Student: The target is translation initiation factor IF-1 from unclassified Candidatus Peribacteria.

Target sequence: MAKDVIELIGIVEESFPNATFRIRILSPEAKDHELLCHLAGRMRVYRVHILPGDRVKVEMTPYDIQKGRITYRFRSDQKIEFADSPAS

Starting nanobody: EVQLQASGGGFVQPGGSLRLSCAASGSLSSILLVGWFRQAPGKEREFVSAILNLRPPRSYYADSVKGRFTISRDNSKNTVYLQMNSLRAEDTATYYCAPANSLLNADEYDYWGQGTQVTVSS

This is the structural model for those sequences.
């Protein structure tokens, strides 16, 4: 089977030491679900700064839905469309 | 604080079928992962099946029940179902449904609510 990775969009609620963040999901299928997330390795390499209020893309697995990893940070003016939305 | 309540258990002969219901007291959409677990007397609680609230939903099964049990979700009735077919004596247990944090870590919950008894006897 393919890896069971779930990609969601969320907002950073709180930051913690060691590039760890509390994320609240914005994607409709899991809206308001909260995750404890760390930065993905490439984002650490590029020294991407994450602040409360930032919108992010995260990956989660069904093997622990309380944890995830941040793979992308949206700009504050960036338009976000959810993958499962009806036609625009 | 959404509560889940299991029901639909009963006495059944081997090879029979039952459908269990897991009714939510609040909106089921607020619960990302709903799991079914079971515990026989003198044994540890074990994972049976789970459904992940996605589009489309993703369903997961323990190897011991694959092909016999089917989990489903009805948002209009705010309920998750577990259809159990081809029941065997070893399926005898109290069945619980709960919000799950993991497919693998059933023992992380402090509260499981009341279960529903399934008894398979020849």
């Amino acid at each position: 089977m393919a890896k069971d990775v779930i990609e969601l969009i969320g907002i950073v609620e709180e930051s913690f030491p060691n590039a760890t963040f509390r994320i609240r999901i914005l994607s409709p299928e899991a809206k308001d679900h909260e995750l404890l997330c760390h930065l993905a390795g490439r984002m650490r390499v590029y020294r991407v700064h994450i602040l409360p209020g930032d919108r992010v893309k995260v990956e989660m697995t069904p093997y622990d839905i309380q944890k995830g990893r941040i793979t992308y940070r949206f700009r504050s003016d960036q338009k976000i469309e959810f993958a499962d939305s009806p036609a625009s | 604080e959404v509560q889940l309540q299991a029901s639909g258990g009963g006495f059944v002969q081997p090879g029979g079928s039952l459908r269990l219901s897991c009714a939510a007291s609040g909106s089921l959409s607020s619960i990302l992962l709903v799991g079914w677990f079971r515990q026989a007397p003198g044994k540890e609680r074990e994972f049976v099946s789970a459904i992940l609230n996605l589009r489309p939903p993703r369903s997961y099964y323990a190897d011991s029940v694959k092909g016999r049990f089917t989990i489903s979700r009805d948002n209009s009735k705010n309920t998750v179902y577990l259809q159990m077919n081809s029941l065997r004596a070893e399926d005898t247990a109290t069945y619980y449904c709960a919000p799950a944090n993991s497919l693998l870590n059933a023992d992380e919950y402090d509260y499981w609510g009341q279960g529903t008894q399934v008894t398979v006897s020849s």

Tutor: All structures and effects of sequence changes here come from prediction, not measurement.

Student: Numbering sequentially along each chain, take binder changes N53->F and L54->P in CDR2 and N101->S in CDR3. The starting design has no reliable pose to read contacts from. Do they raise, lower or preserve binding?

Tutor: They lower predicted binding, so the starting design remains the parent. The variant cannot be placed reliably either, leaving the cause unclear.

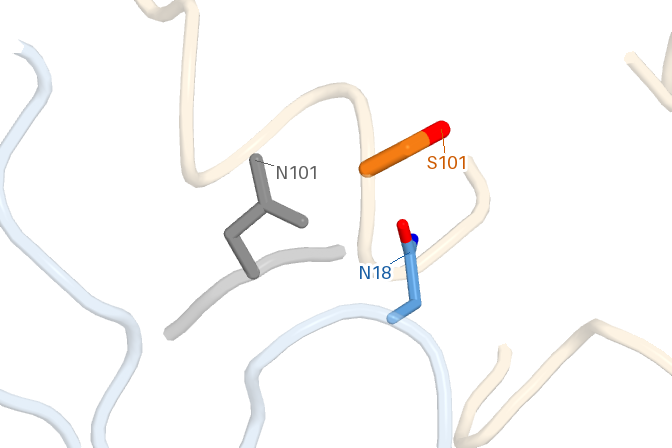
N101->S near target N18, with the old binder laid onto the new pose, the old side chain gray, the new one orange and the target blue. These views use one predicted model apiece and draw its polar contacts as dashes; only those that persist from model to model count as bonds in the text.

Student: Judge the variant with L52->M in CDR2 and L103->P in CDR3, again without known contacts: does binding drop?

Tutor: Yes, it is predicted to drop, and the pose stays uncertain. Proline removes a backbone hydrogen-bond donor, but either change could be responsible.

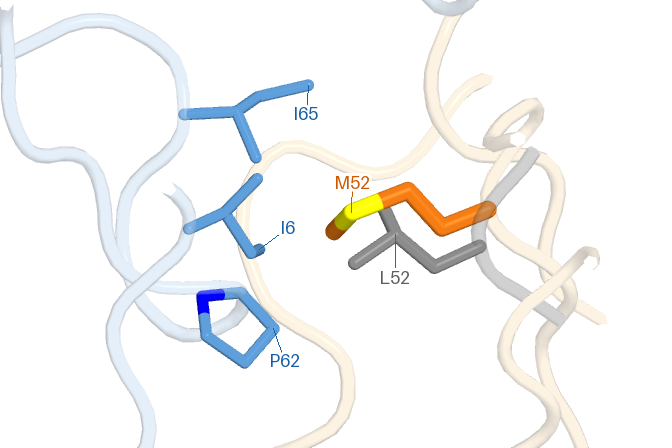
L52->M beside target I6, P62 and I65.

Student: Would a variant with L33->Q in CDR1, plus A100->S and L104->R in CDR3, outcompete this unplaced parent?

Tutor: No, the prediction is that it would lose. Each change makes a nonpolar side chain polar, though without a trustworthy pose that is only a possible explanation.

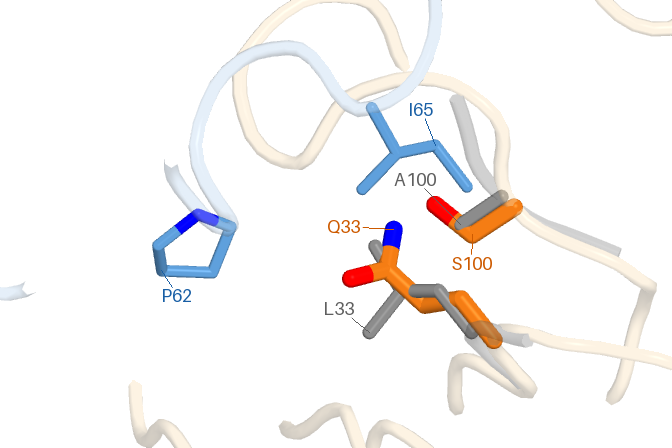
L33->Q and A100->S with target P62 and I65.

Student: What happens to binding if we go with S102->A alone, at a CDR3 position whose contacts are unknown?

Tutor: Predicted binding improves, and this becomes the parent. A credible pose emerges, with A102 against target Y63. Losing the hydroxyl probably suits that aromatic neighbour, since a methyl group is easier to bury.

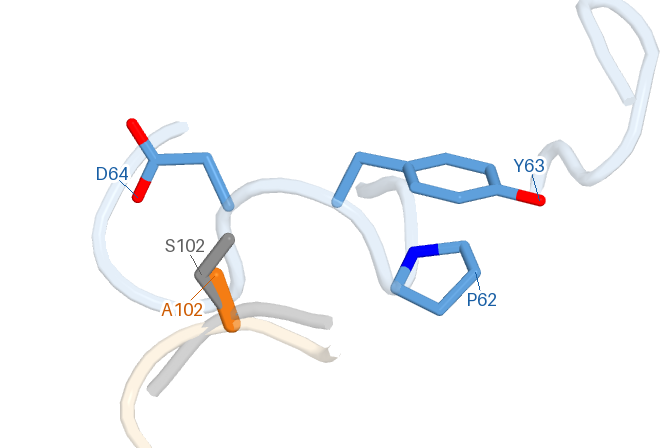
S102->A beside target P62, Y63 and D64.

Student: Consider P56->H, A100->G and N101->T. P56 in CDR2 has no lasting contact, and A100 grazes target I65. N101 shares a backbone hydrogen bond with I65, and both touches and hydrogen-bonds to target Q66. If built, would this variant beat the parent?

Tutor: Most likely, yes, by the prediction, and all three carry forward. H56 rests against target E29, hydrogen-bonding through backbone and side chain. G100 still grazes I65, and T101 keeps the old contacts except the Q66 hydrogen bond. Binder R55 gains a backbone bond with E29 and framework Y60 bonds to target D4, while binder L33 eases off I65. Anchoring CDR2 at E29 may explain the gain, though no change is isolated.

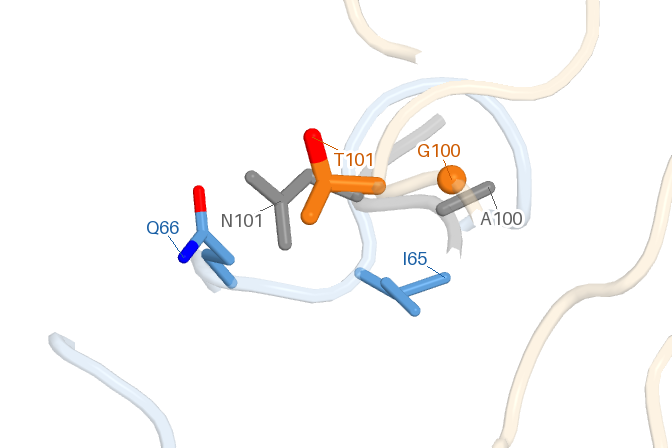
N101->T and A100->G with target I65 and Q66.

Student: L33 only brushes target P62 and I65, while H56 holds target E29. Do L33->E and H56->N raise, lower or preserve binding?

Tutor: They lower predicted binding sharply, and no dependable pose remains. A charge beside nonpolar residues may be costly, and asparagine may not replace histidine at E29.

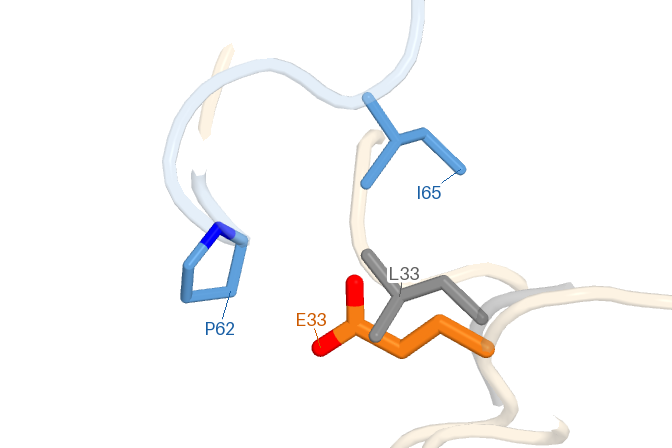
L33->E near target P62 and I65, with the variant laid onto the parent's pose.

Student: Judge R55->A, G100->S and T101->S. R55 lies against target P28 and E29, bonds to E29 through its backbone and forms a salt bridge with target D84. G100 skims target I65, while T101 bonds to I65 and touches target Q66. Does binding drop?

Tutor: Yes, modelled binding drops steeply, and the pose becomes uncertain. Shortening residues 55 and 101 could strip packing from both loops, and position 100 may need glycine's flexibility.

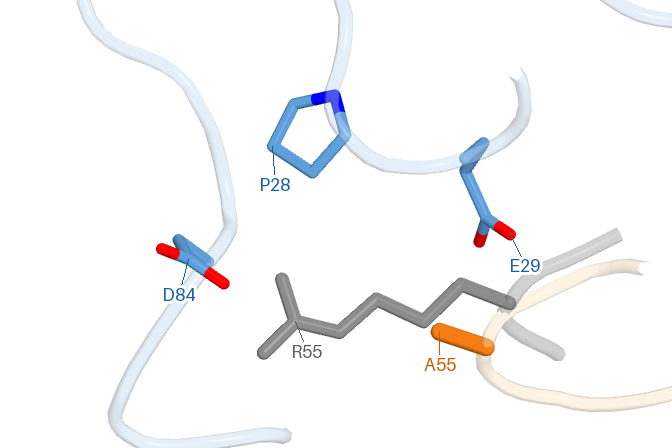
R55->A near target P28, E29 and D84, with the variant laid onto the parent's pose.

Student: L32 in CDR1 sits against target H33 and I65, L104 meets target Y63, and E108 in CDR3 has no stable partner. Would L32->M, L104->Y and E108->D outcompete the parent?

Tutor: Yes, the prediction suggests they would, making this the new parent. M32 and Y104 keep the same partners, and D108 has none. Binder A102 picks up packing against Y63, while binder L103 loses it and binder L52 loosens from target I6. Flexible methionine or aromatic tyrosine may fit better, but the contacts don't settle it.

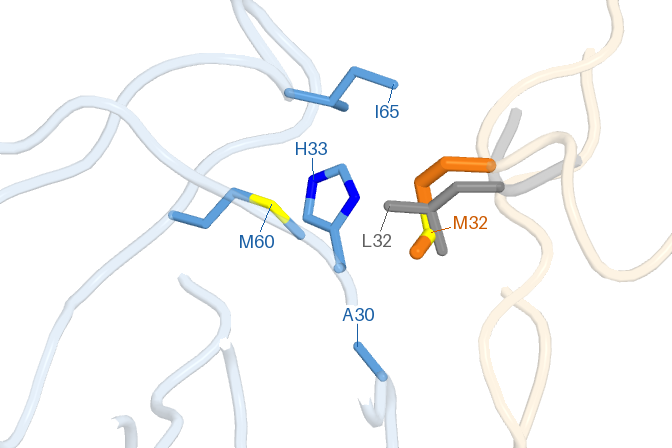
L32->M among target A30, H33, M60 and I65.

Student: L103 rests on target P62, and their backbones share a hydrogen bond. What happens with L103->I?

Tutor: Predicted binding gets weaker, so leucine stays. Isoleucine keeps those contacts, so they don't explain the loss; perhaps branching nearer the backbone fits less comfortably.

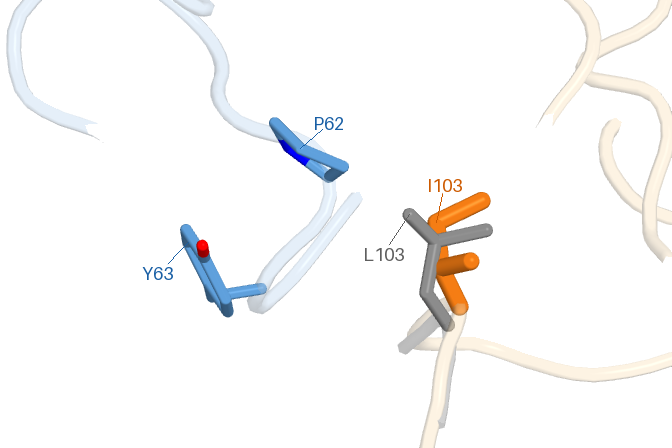
L103->I beside target P62 and Y63.

Student: Neither N53 in CDR2 nor D110 in CDR3 contacts the target consistently. Assuming the N53->L, D110->N variant were built, would it beat the parent?

Tutor: Most likely, yes, as modelled, and both changes are kept. Neither new residue has a steady target partner, but binder H56 now hydrogen-bonds to the backbones of target S85 and P86 and leans on A87. The effect looks indirect, perhaps through loop shape or the removal of a negative charge.

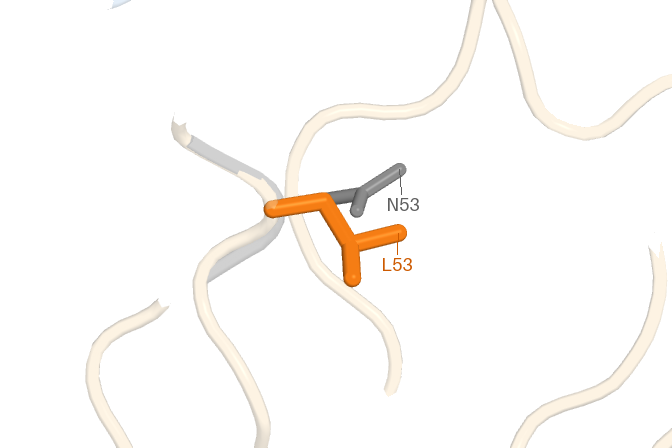
N53->L, with no target residue close enough to draw.

Student: M32 contacts target H33 and I65, and L54 contacts target I6 and E29. Do M32->T and L54->F raise, lower or preserve binding?

Tutor: They are predicted to lower it. T32 keeps its partners and F54 adds target A30, H33 and M60, but binder H56 loses its recent contacts with the target's tail, S85 to A87. The bulky ring may shift CDR2; touching more residues need not mean fitting better.

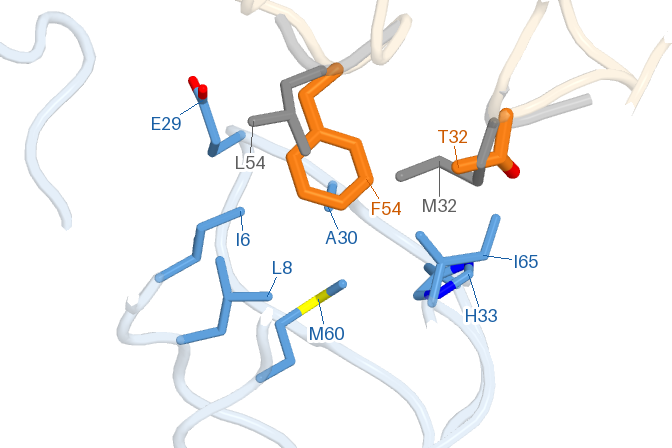
L54->F and M32->T among target I6, E29, A30, H33, M60 and I65.

Student: Judge L52->V with A102->M. L52 lightly touches target I6, P62 and I65, and A102 sits against target Y63. Does binding drop?

Tutor: Yes, predicted binding falls a long way. V52 only grazes P62, M102 reaches target D64 as well as Y63, and binder H56 loses tail contacts. Methionine may be too large here, though the shorter valine could also matter.

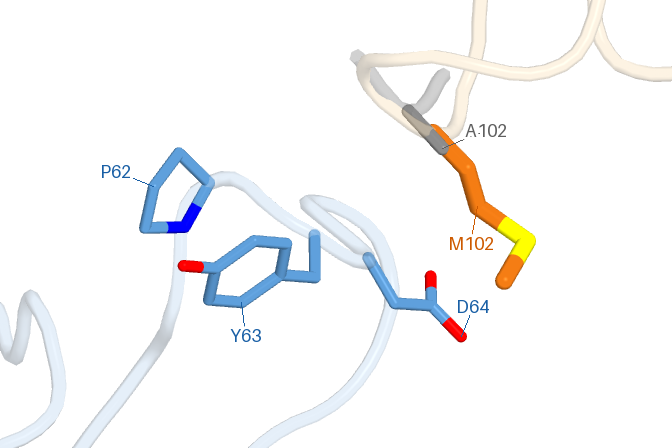
A102->M beside target P62, Y63 and D64.

Student: H56 engages target E29 and the tail, while A102 and Y104 both meet target Y63. Would H56->I, A102->K and Y104->F outcompete the parent?

Tutor: No, they are expected to lose heavily. I56 has no lasting contact, K102 touches Y63 and target D64, F104 stays on Y63, and binder M32 gains target A30. Isoleucine's side chain cannot hydrogen-bond, a plausible cost that lysine near an aspartate apparently doesn't offset.

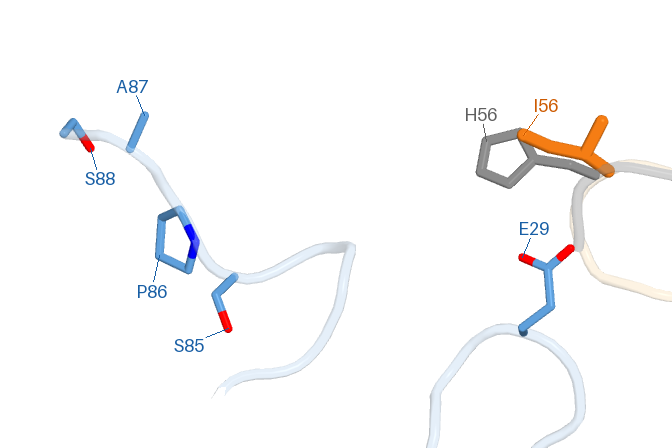
H56->I with target E29 and S85 to S88.

Student: What happens if we go with L33->F and H56->G? L33 just brushes target I65, and H56 bridges target E29 and the tail.

Tutor: Modelled binding gets much weaker, with no reliable pose. Glycine removes the bridging side chain, and phenylalanine may crowd the interface; either could do the damage.

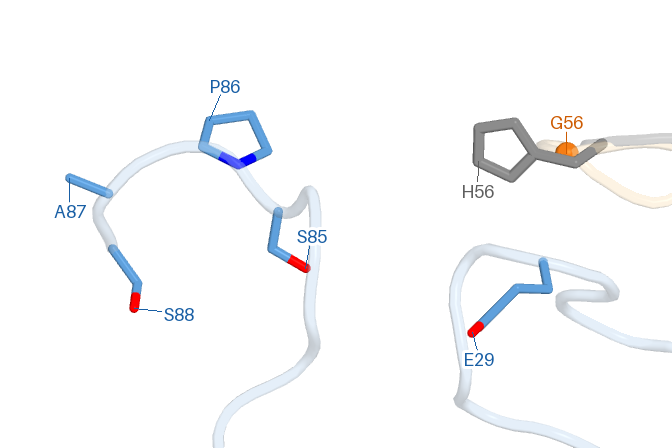
H56->G with target E29 and S85 to S88.

Student: A102, L103 and Y104 all touch target Y63 in this parent, and L103 also holds target P62. If built, would A102->S, L103->I and Y104->F beat it?

Tutor: Probably not; the variant is predicted to fall short. S102 and F104 stay on Y63, while I103 keeps only P62. Binder R58 gains a salt bridge with target D4, but binder H56 loses part of its hold on the tail. The result agrees with the earlier single changes, which favor alanine at 102 and leucine at 103.

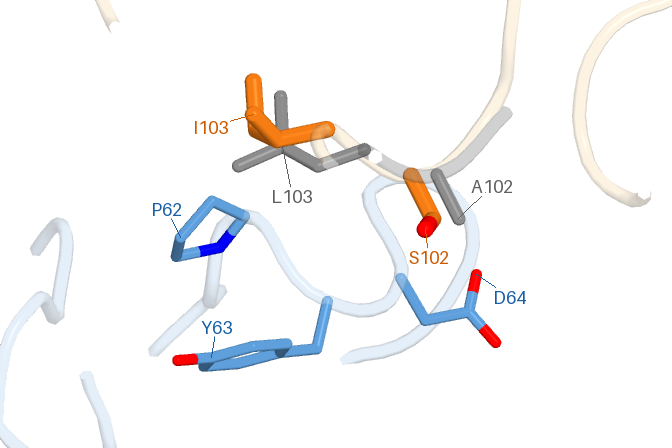
A102->S and L103->I beside target P62, Y63 and D64.

Student: With H56 on target E29 and the tail, and L103 on target P62 and Y63, do H56->Y and L103->Y raise, lower or preserve binding?

Tutor: They lower it greatly in the prediction. Y56 merely rests against target P86, while Y103 keeps leucine's contacts, and binder R58 and Y60 engage target D4. Losing histidine's hydrogen bonds is a likely cost, though the ring at 103 may also hurt.

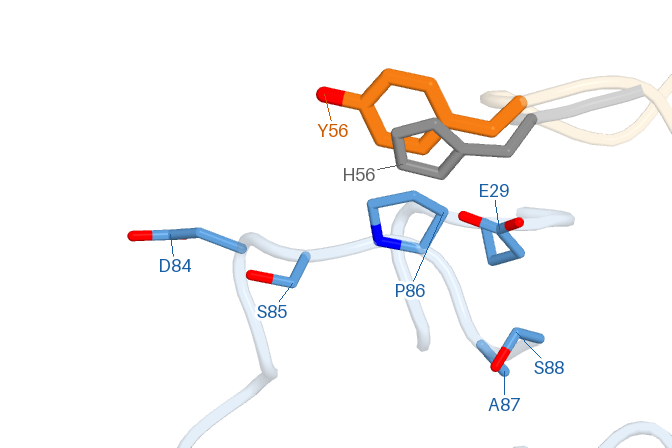
H56->Y with target E29 and D84 to S88.

Student: Judge R55->Y, L103->F and Y104->I. R55 contacts target P28 and E29, L103 target P62 and Y63, and Y104 that same Y63. Does binding drop?

Tutor: Yes, computed binding drops markedly. The backbone bonds to E29 and P62 survive, but Y55 leaves P28, neither F103 nor I104 holds Y63, and binder H56 loses tail contacts. Backbone bonds seem insufficient without the surrounding packing.

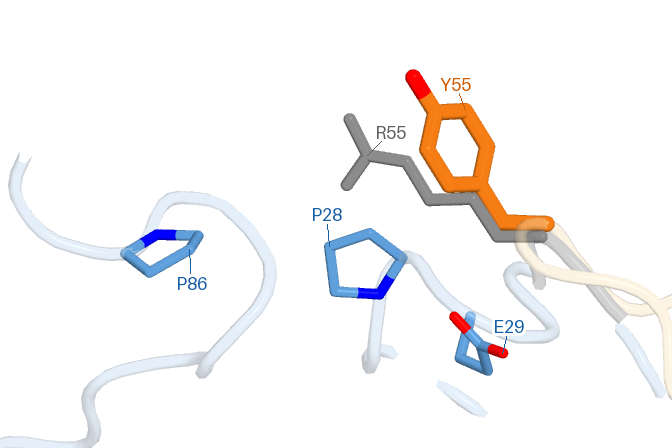
R55->Y near target P28, E29 and P86.

Student: Would L103->F alone, replacing the leucine on target P62 and Y63, outcompete the parent?

Tutor: No, it is predicted to lose by a wide margin. F103 touches both residues but lacks the backbone bond to P62. Binder H56 loses tail contacts, although binder R58 and Y60 gain bonds to target D4. That backbone bond survives in the other variants with a ring here, so poor overall fit is the more consistent explanation.

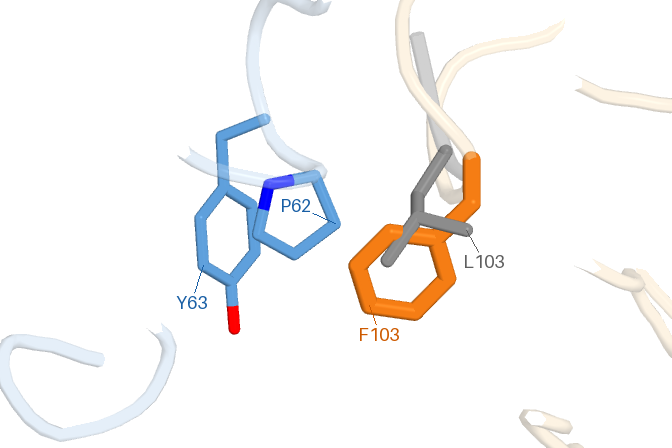
L103->F beside target P62 and Y63.

Student: R55 lies along target P28 and E29, and A102 against target Y63. Assuming R55->Y with A102->W were built, would it beat the parent?

Tutor: Probably not; it falls far short in the prediction and cannot be placed with confidence. Tryptophan may overfill alanine's space, and tyrosine may replace arginine poorly.

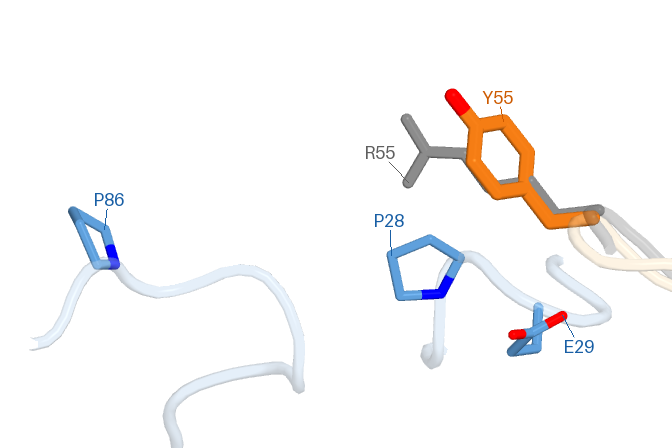
R55->Y with target P28, E29 and P86.

Student: Which design comes out best overall?

Tutor: The parent carrying L32->M, N53->L, P56->H, A100->G, N101->T, S102->A, L104->Y, E108->D and D110->N. Its predicted binding is far better than the starting design's, with moderate confidence in the interface.

Final sequence: EVQLQASGGGFVQPGGSLRLSCAASGSLSSIMLVGWFRQAPGKEREFVSAILLLRHPRSYYADSVKGRFTISRDNSKNTVYLQMNSLRAEDTATYYCAPGTALYNADDYNYWGQGTQVTVSS

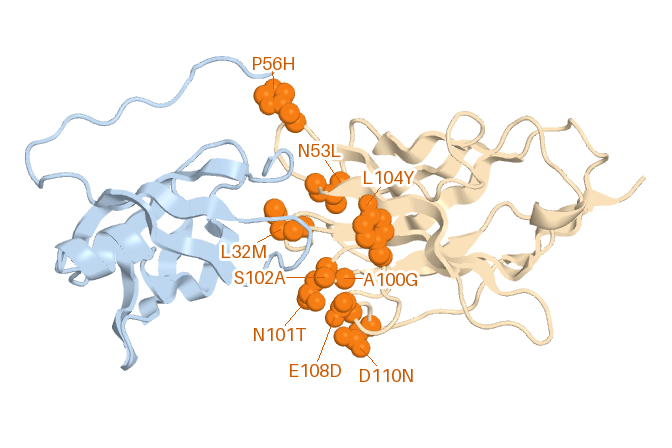
The final complex, with the target pale blue, the binder pale orange and side chains that differ from the start as orange spheres.

Student: What does this target want from a binder?

Tutor: The predictions favor a CDR3 fitted closely along target P62 to Q66. Binder T101 and L103 make backbone bonds to target I65 and P62 respectively, while small A102, L103 and aromatic Y104 gather around target Y63. Alanine over serine at 102, and leucine over isoleucine or phenylalanine at 103, have the clearest support; the other preferences rest on combined changes.

In CDR2, they favor L54 against target I6 and E29, long R55 along target P28 and E29, and a hydrogen-bonding histidine at 56 linking E29 to the target's tail. Nonpolar binder M32 covers target H33 and I65, while binder R58 and Y60 rest on target I6 and P62 respectively.

They disfavor variants that replace H56, R55 or L33, enlarge residue 102, or put a ring at 103, even when new contacts appear elsewhere.